Interviewer: The target is a YCII-related domain-containing protein: MDARQQLYLAVFVGSKDSAPMKAWLALSEDERRARERDGMAAWHAWVDRHREAIVELGGPLGKTKRIDTRGVADTANALGAFTIVRAASHDAAAALFEGHPHFTLFPGEAVEVMPILPVPGM

The starting binder is a nanobody: QLQLQESGPGLVKPSETLSLTCTVSGGSVSDSRFLWGWIRQPPGKGLEWIGHIDHSGNTDYNPSLENRVTISVDTSKNQFSLKLSSVTAADTAVYYCARYYKITEDNPFGFIPYRGQGTLVTVSS

In silico complex, binder last:
């Protein structure tokens, strides 16, 4: 693999109690549907524009189980979905998500991008 | 592993009906988590959302096209389809079928569009 290209995990962050979600739920049905149409188109365009950088398109994340010393419990977090990209740098990976419809049209909060670090000795 | 494959005629005459089918494998059109949709891209232009259908047959269409669009689902064949009536040269485009996650209270995020490879439909006499 090209040593100048590293993998980055992008997490689509949001919560149902967030200000964007509250504003979204306050929209009329017609306004919400119009946002959904624009958001769907923009997300498709984003995928098409960056298809060579996308290693794993990913998917939405479902319900959360938390496992710790107290055992297994149901919990919640702000991790809504993920995508894995390849980029020449952390800044380049982050730039791919500028203006992303997740937070510009849909009621997401942000996209957080972090490198997937190599496993030592691999 | 989800695959979406468009099929249908690549050439349609003006005033006729454009008809496309999307065959779904690695997933089910009956899955209540999803919307099954159509988008298109005319030459040199941006992507345009056409509409979608859910597992119960509920549809939503782009208002600019809704008088000419029908989207339907065939659960027995695991397919969904597009009919666009009264086509003109303006309807020439690459047509893609797609899957979307619904926005719900349980997961209000993560609209991740999966789409097929697309099929060019040319409207010409």
């Amino acid at each position: 693999m090209d040593a100048r290209q590293q993998l980055y995990l992008a997490v689509f962050v949001g919560s149902k109690d967030s200000a964007p979600m509250k504003a979204w739920l306050a929209l009329s049905e017609d306004e919400r549907r119009a946002r959904e149409r624009d958001g769907m188109a923009a997300w498709h365009a984003w995928v098409d524009r960056h298809r060579e950088a996308i290693v794993e398109l990913g998917g939405p994340l479902g319900k959360t189980k938390r496992i710790d010393t107290r055992g297994v419990a149901d919990t919640a977090n702000a991790l809504g979905a993920f995508t894995i990209v390849r980029a020449a740098s952390h800044d380049a990976a982050a730039a791919l998500f500028e203006g992303h419809p997740h937070f510009t049209l849909f009621p997401g909060e942000a996209v957080e991008v972090m490198p997937i670090l190599p496993v030592p000795g691999m | 592993q989800l695959q979406l494959q468009e099929s249908g005629p690549g050439l349609v005459k003006p005033s006729e009906t454009l008809s496309l089918t999307c065959t779904v494998s690695g997933g089910s059109v009956s899955d209540s988590r999803f919307l099954w949709g159509w988008i298109r891209q005319p030459p040199g232009k941006g992507l345009e959302w056409i509409g979608h259908i859910d597992h119960s047959g509920n549809t939503d269409y782009n208002p600019s096209l809704e008088n000419r669009v029908t989207i339907s689902v065939d659960t027995s064949k695991n397919q969904f389809s597009l009919k666009l009536s009264s086509v003109t040269a303006a309807d020439t485009a690459v047509y893609y079928c797609a899957r979307y996650y619904k926005i719900t209270e349980d997961n209000p995020f993560g609209f991740i569009p999966y789409r097929g490879q697309g099929t060019l439909v040319t409207v010409s006499s």

Where do they meet?

Designer: The binder's CDR3 loop lies against the target's Trp43, Leu57, Pro60 and Phe106, a largely nonpolar surface. Its framework and CDR2 meet a helical stretch carrying the target's Arg37, Met40, His44 and Asp48. Numbering is sequential along each chain, not by an antibody scheme. All structures and binding changes here are computed, not measured.

Interviewer: What does the first trial, Ile112Phe in CDR3, do?

Designer: It is predicted to strengthen binding and becomes the current lead. Both side chains touch the target's Trp43, Gly59 and Ala81, but phenylalanine trades Leu57 for Phe12, Gly58 and Pro60. A flat ring may suit a surface where glycines leave the backbone exposed.

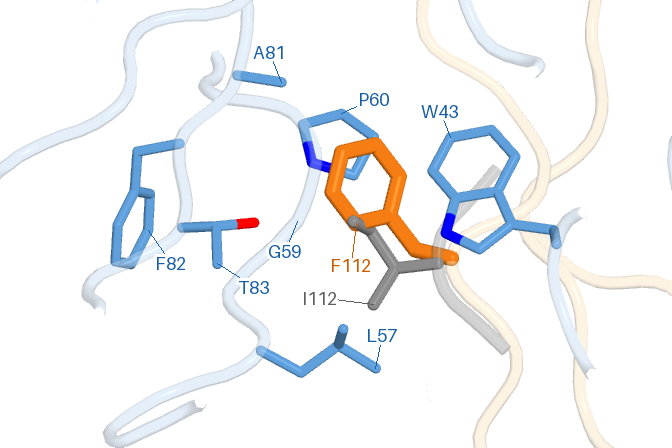
Ile112Phe beside target Trp43, Leu57 and Pro60, with the old side chain gray, the new one orange and target residues blue. In every panel, a dashed line is a polar contact in that particular model; the discussion ignores those that don't recur across predictions.

Interviewer: And Asn107Leu + Phe112Arg?

Designer: That pair comes out far behind in the prediction. Leu107 rests against the target's Pro60, which asparagine only grazes. Arg112 hydrogen-bonds to the backbone of target Leu57 but gives up the ring's contacts. A charge in that nonpolar patch is the likely problem, though neither replacement is tested alone.

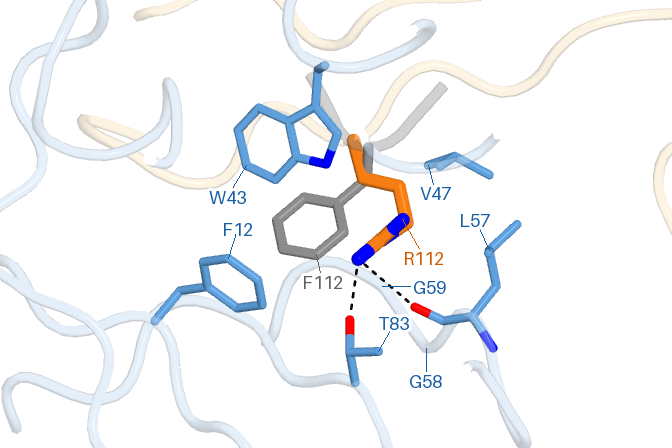
Phe112Arg near target Phe12, Trp43 and Leu57.

Interviewer: What about Phe111Leu?

Designer: By the model, it is less likely to bind. Leucine still reaches the target's Met40 and Phe106 but loses Trp43 and His44, suggesting that it is too small to span them all.

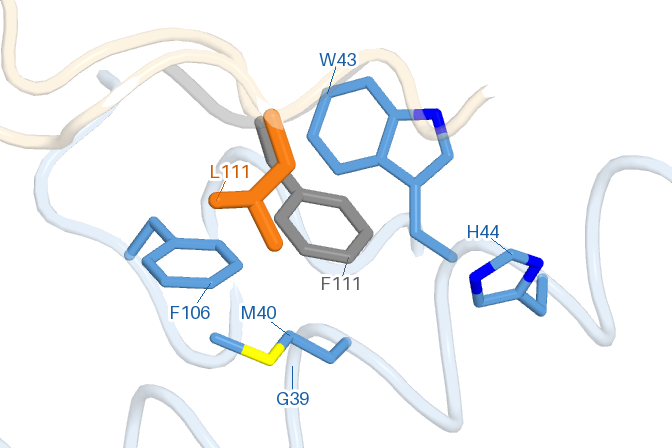
Phe111Leu among target Met40, Trp43, His44 and Phe106.

Interviewer: How does Ile103Arg, also in CDR3, fare?

Designer: It comes out ahead in the prediction and joins the current lead. Nonpolar contacts with the target's Trp24, Phe106 and Pro107 give way to a salt bridge with Glu36. Nearby, binder Asp106 pairs with target Lys63, and the loop gains hydrogen bonds to target Lys16 and Leu61. The benefit may be spread across these polar links.

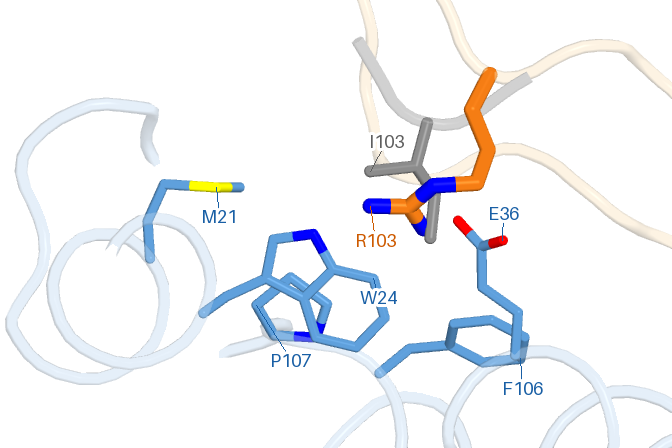
Ile103Arg near target Trp24, Glu36 and Phe106.

Interviewer: What happens with Asp60Ser + Pro113Met?

Designer: Predicted binding weakens sharply. In CDR2, serine loses aspartate's salt bridge to the target's Arg33. In CDR3, methionine keeps proline's contact with target His44, but both it and binder Phe111 lose touch with Trp43. Either replacement could be responsible.

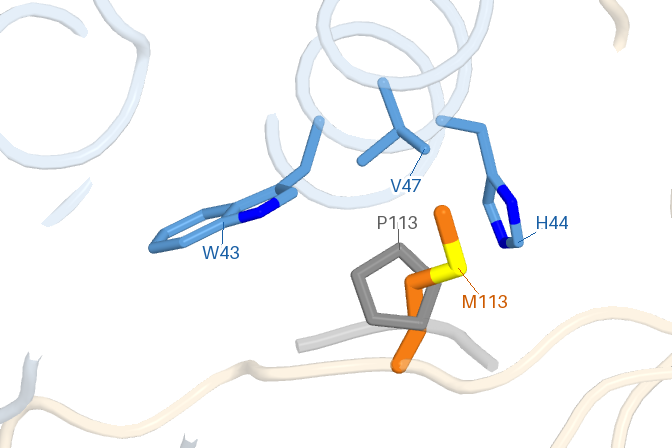
Pro113Met beside target Trp43, His44 and Val47.

Interviewer: And Phe112Met?

Designer: It falls behind the current lead in the prediction. Methionine keeps much of the ring's footprint but misses the target's Phe12, Leu57 and Phe82. Its flexible chain may also be costlier to hold in place.

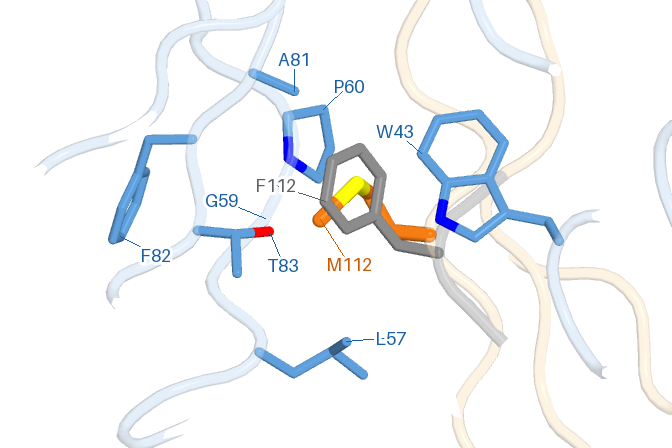
Phe112Met near target Trp43, Leu57 and Phe82.

Interviewer: What about Phe112Leu?

Designer: Predicted binding is about unchanged, and phenylalanine stays. Leucine touches only the target's Trp43, Gly59 and Pro60, less than methionine does, so coverage alone cannot explain these results. New contacts elsewhere, including binder Pro113 against target Val47, may compensate.

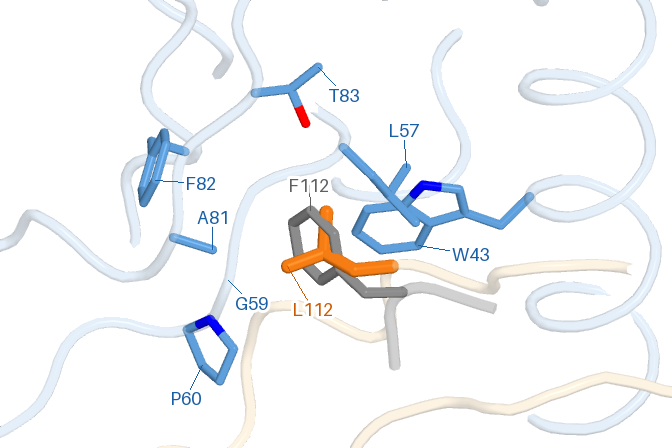
Phe112Leu beside target Trp43, Gly59 and Pro60.

Interviewer: What does Asn58Asp do in CDR2?

Designer: The design is about as likely to bind, by the model, and the replacement is not kept. Neither side chain makes lasting contact with the target, so the added charge has no evident partner.

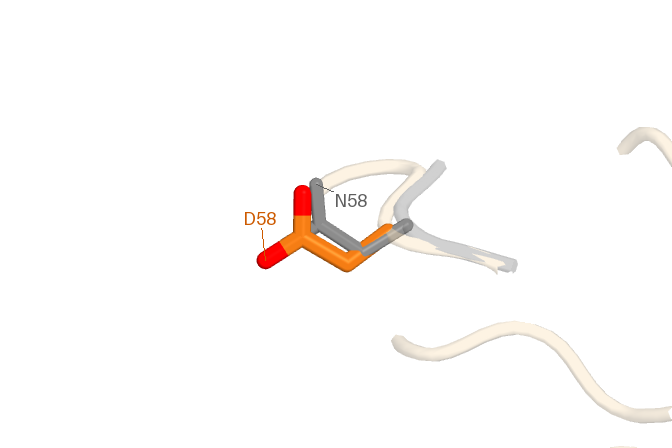
Asn58Asp, with no target residue close enough to draw.

Interviewer: And Pro113Phe?

Designer: It comes out roughly level in the prediction, so proline stays. Phenylalanine preserves contact with the target's Trp43 and His44 and adds Val47, while binder Tyr100 stops leaning on His44. The gains and losses may cancel.

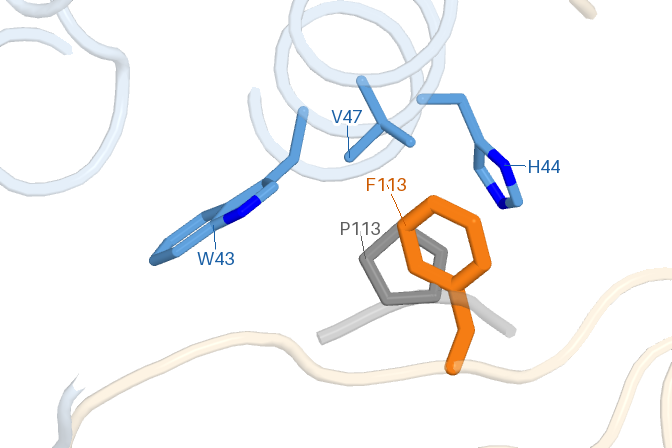
Pro113Phe against target Trp43, His44 and Val47.

Interviewer: How does Pro113Asn compare with the current lead?

Designer: It is predicted to weaken binding. Asparagine hydrogen-bonds to the target's His44, but neither it nor binder Phe111 now rests on Trp43. The polar bond apparently cannot repay the lost nonpolar contact.

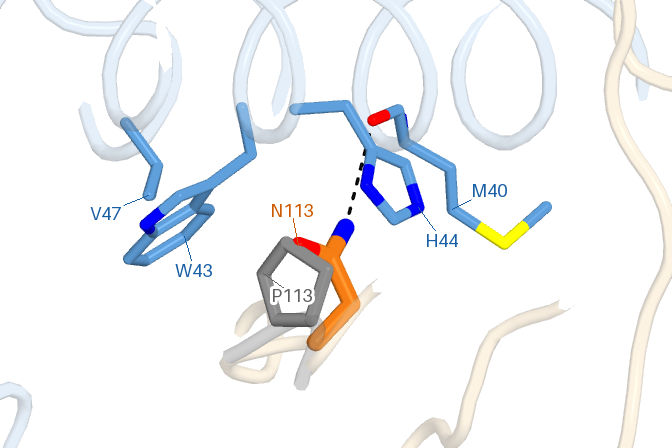
Pro113Asn near target Met40, Trp43 and His44.

Interviewer: What about Arg103Leu?

Designer: The model makes this design less likely to bind. Leucine touches the target's Phe106 but cannot form arginine's salt bridge to Glu36. The loop also loses its bridge to target Lys63 and hydrogen bonds to the backbone of Leu61 and Gly80. As with isoleucine, a nonpolar residue here seems to support that polar network less well.

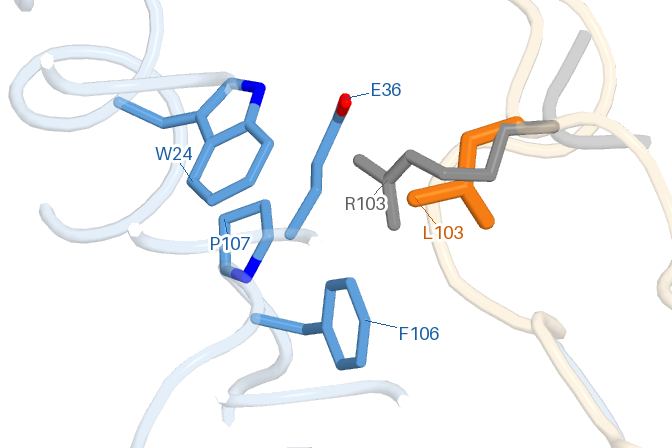
Arg103Leu near target Trp24, Glu36 and Phe106.

Interviewer: And Tyr100Leu, early in CDR3?

Designer: It comes out behind in the prediction. Tyrosine both lies against the target's His44 and hydrogen-bonds to it, whereas leucine touches Met40 instead. Binder Phe111 also loses target Trp43, so the cost may extend beyond one residue.

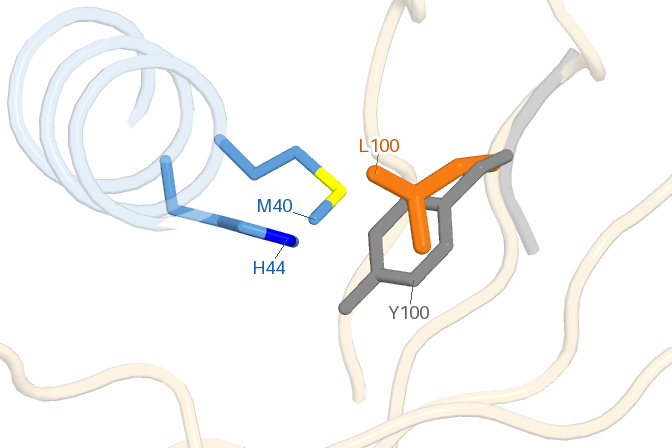
Tyr100Leu beside target Met40 and His44.

Interviewer: What happens with Asp60Arg + Asn107Thr?

Designer: Together they are predicted to strengthen binding, and both enter the current lead. Where aspartate pairs with the target's Arg33, arginine bridges to Glu29 and Glu36, despite Arg33's like charge nearby. Binder Trp49 and His52 also engage Glu36, while binder Arg103 loses its bridge to it. Thr107 gives up hydrogen bonds to the target's backbone and only brushes Leu61 and Gly62. The contacts point toward the network around Glu36, but the trial cannot separate the two replacements.

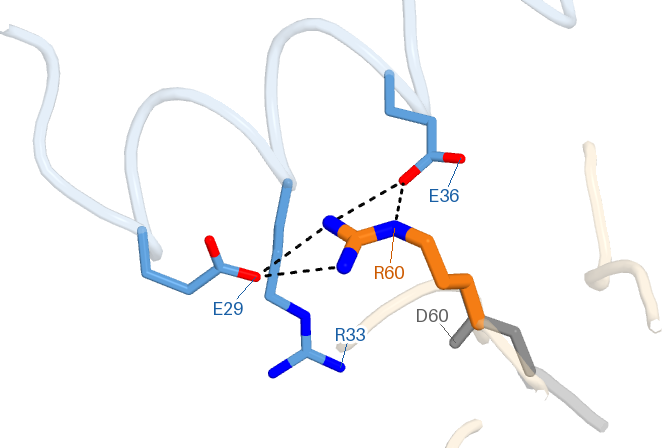
Asp60Arg among target Glu29, Arg33 and Glu36.

Interviewer: How does Tyr100Phe fare?

Designer: It is much less likely to bind, by the model. The ring still meets the target's His44, but it loses Met40 and, lacking a hydroxyl, the hydrogen bond. Farther away, binder Trp49 and His52 lose target Glu36, and binder Arg60 loses Glu29. The hydroxyl may help position the wider interface.

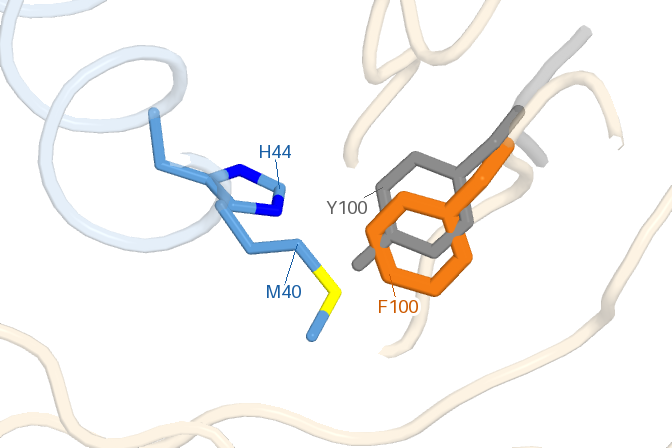
Tyr100Phe beside target Met40 and His44.

Interviewer: And Phe112Tyr?

Designer: Binding is predicted to weaken. Tyrosine keeps most of the ring's contacts and hydrogen-bonds to the backbone of target Phe82, but loses Phe12. Taking the hydroxyl out of water may cost more than that bond returns.

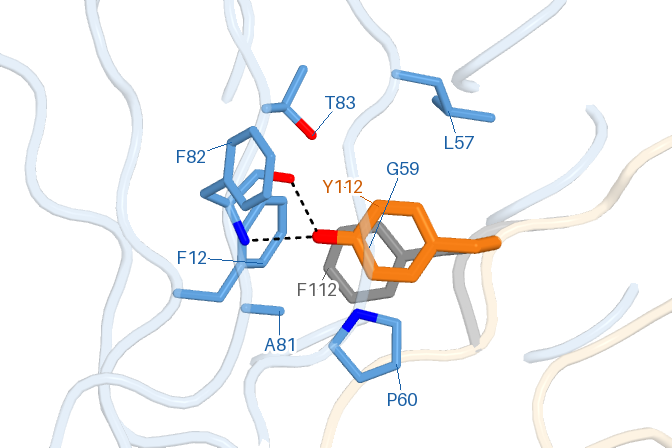
Phe112Tyr near target Phe12, Leu57 and Phe82.

Interviewer: What about Pro113Tyr?

Designer: The prediction puts it far behind the current lead. Tyrosine keeps the target's His44 and Val47, adding a hydrogen bond to the former, but loses Trp43, as methionine and asparagine do. Binder Trp49 and His52 also part from target Glu36, although Arg103 regains it, which suggests a wider shift.

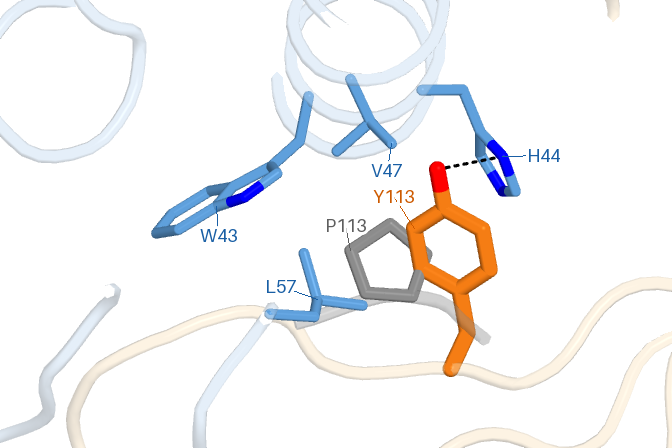
Pro113Tyr near target Trp43, His44 and Val47.

Interviewer: Which design is best overall?

Designer: The one carrying Asp60Arg + Ile103Arg + Asn107Thr + Ile112Phe. It comes out far ahead of the start in the prediction, with a confidently modelled interface. Its sequence is: QLQLQESGPGLVKPSETLSLTCTVSGGSVSDSRFLWGWIRQPPGKGLEWIGHIDHSGNTRYNPSLENRVTISVDTSKNQFSLKLSSVTAADTAVYYCARYYKRTEDTPFGFFPYRGQGTLVTVSS

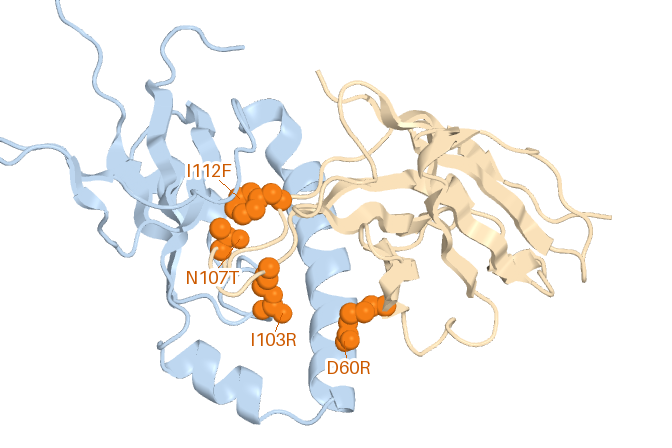
The final complex, with the target pale blue, the binder pale orange and side chains that differ from the start as orange spheres.

Interviewer: So what does this target want from a binder?

Designer: The predictions favor nonpolar side chains at binder positions 111 to 113, gathered around the target's Trp43. At 111, phenylalanine does better than leucine. At 112, phenylalanine is favored and leucine roughly matches it, while isoleucine, methionine and tyrosine trail. At 113, proline or phenylalanine serves, and only those two of the residues tried keep contact with Trp43.

Around that core, they favor well-placed polar groups: tyrosine at 100, with its hydroxyl on the target's His44, and positive charge near the target's Glu29 and Glu36. Arginine beats isoleucine and leucine at 103, though its salt bridge is absent from the final design. Arginine at 60 is supported only together with threonine at 107.

The predictions argue against removing the hydroxyl at 100, shrinking the side chain at 111, or putting polar groups at 112 and 113. Every design with a polar group at either of those two positions gains a hydrogen bond there, yet is predicted to bind more weakly.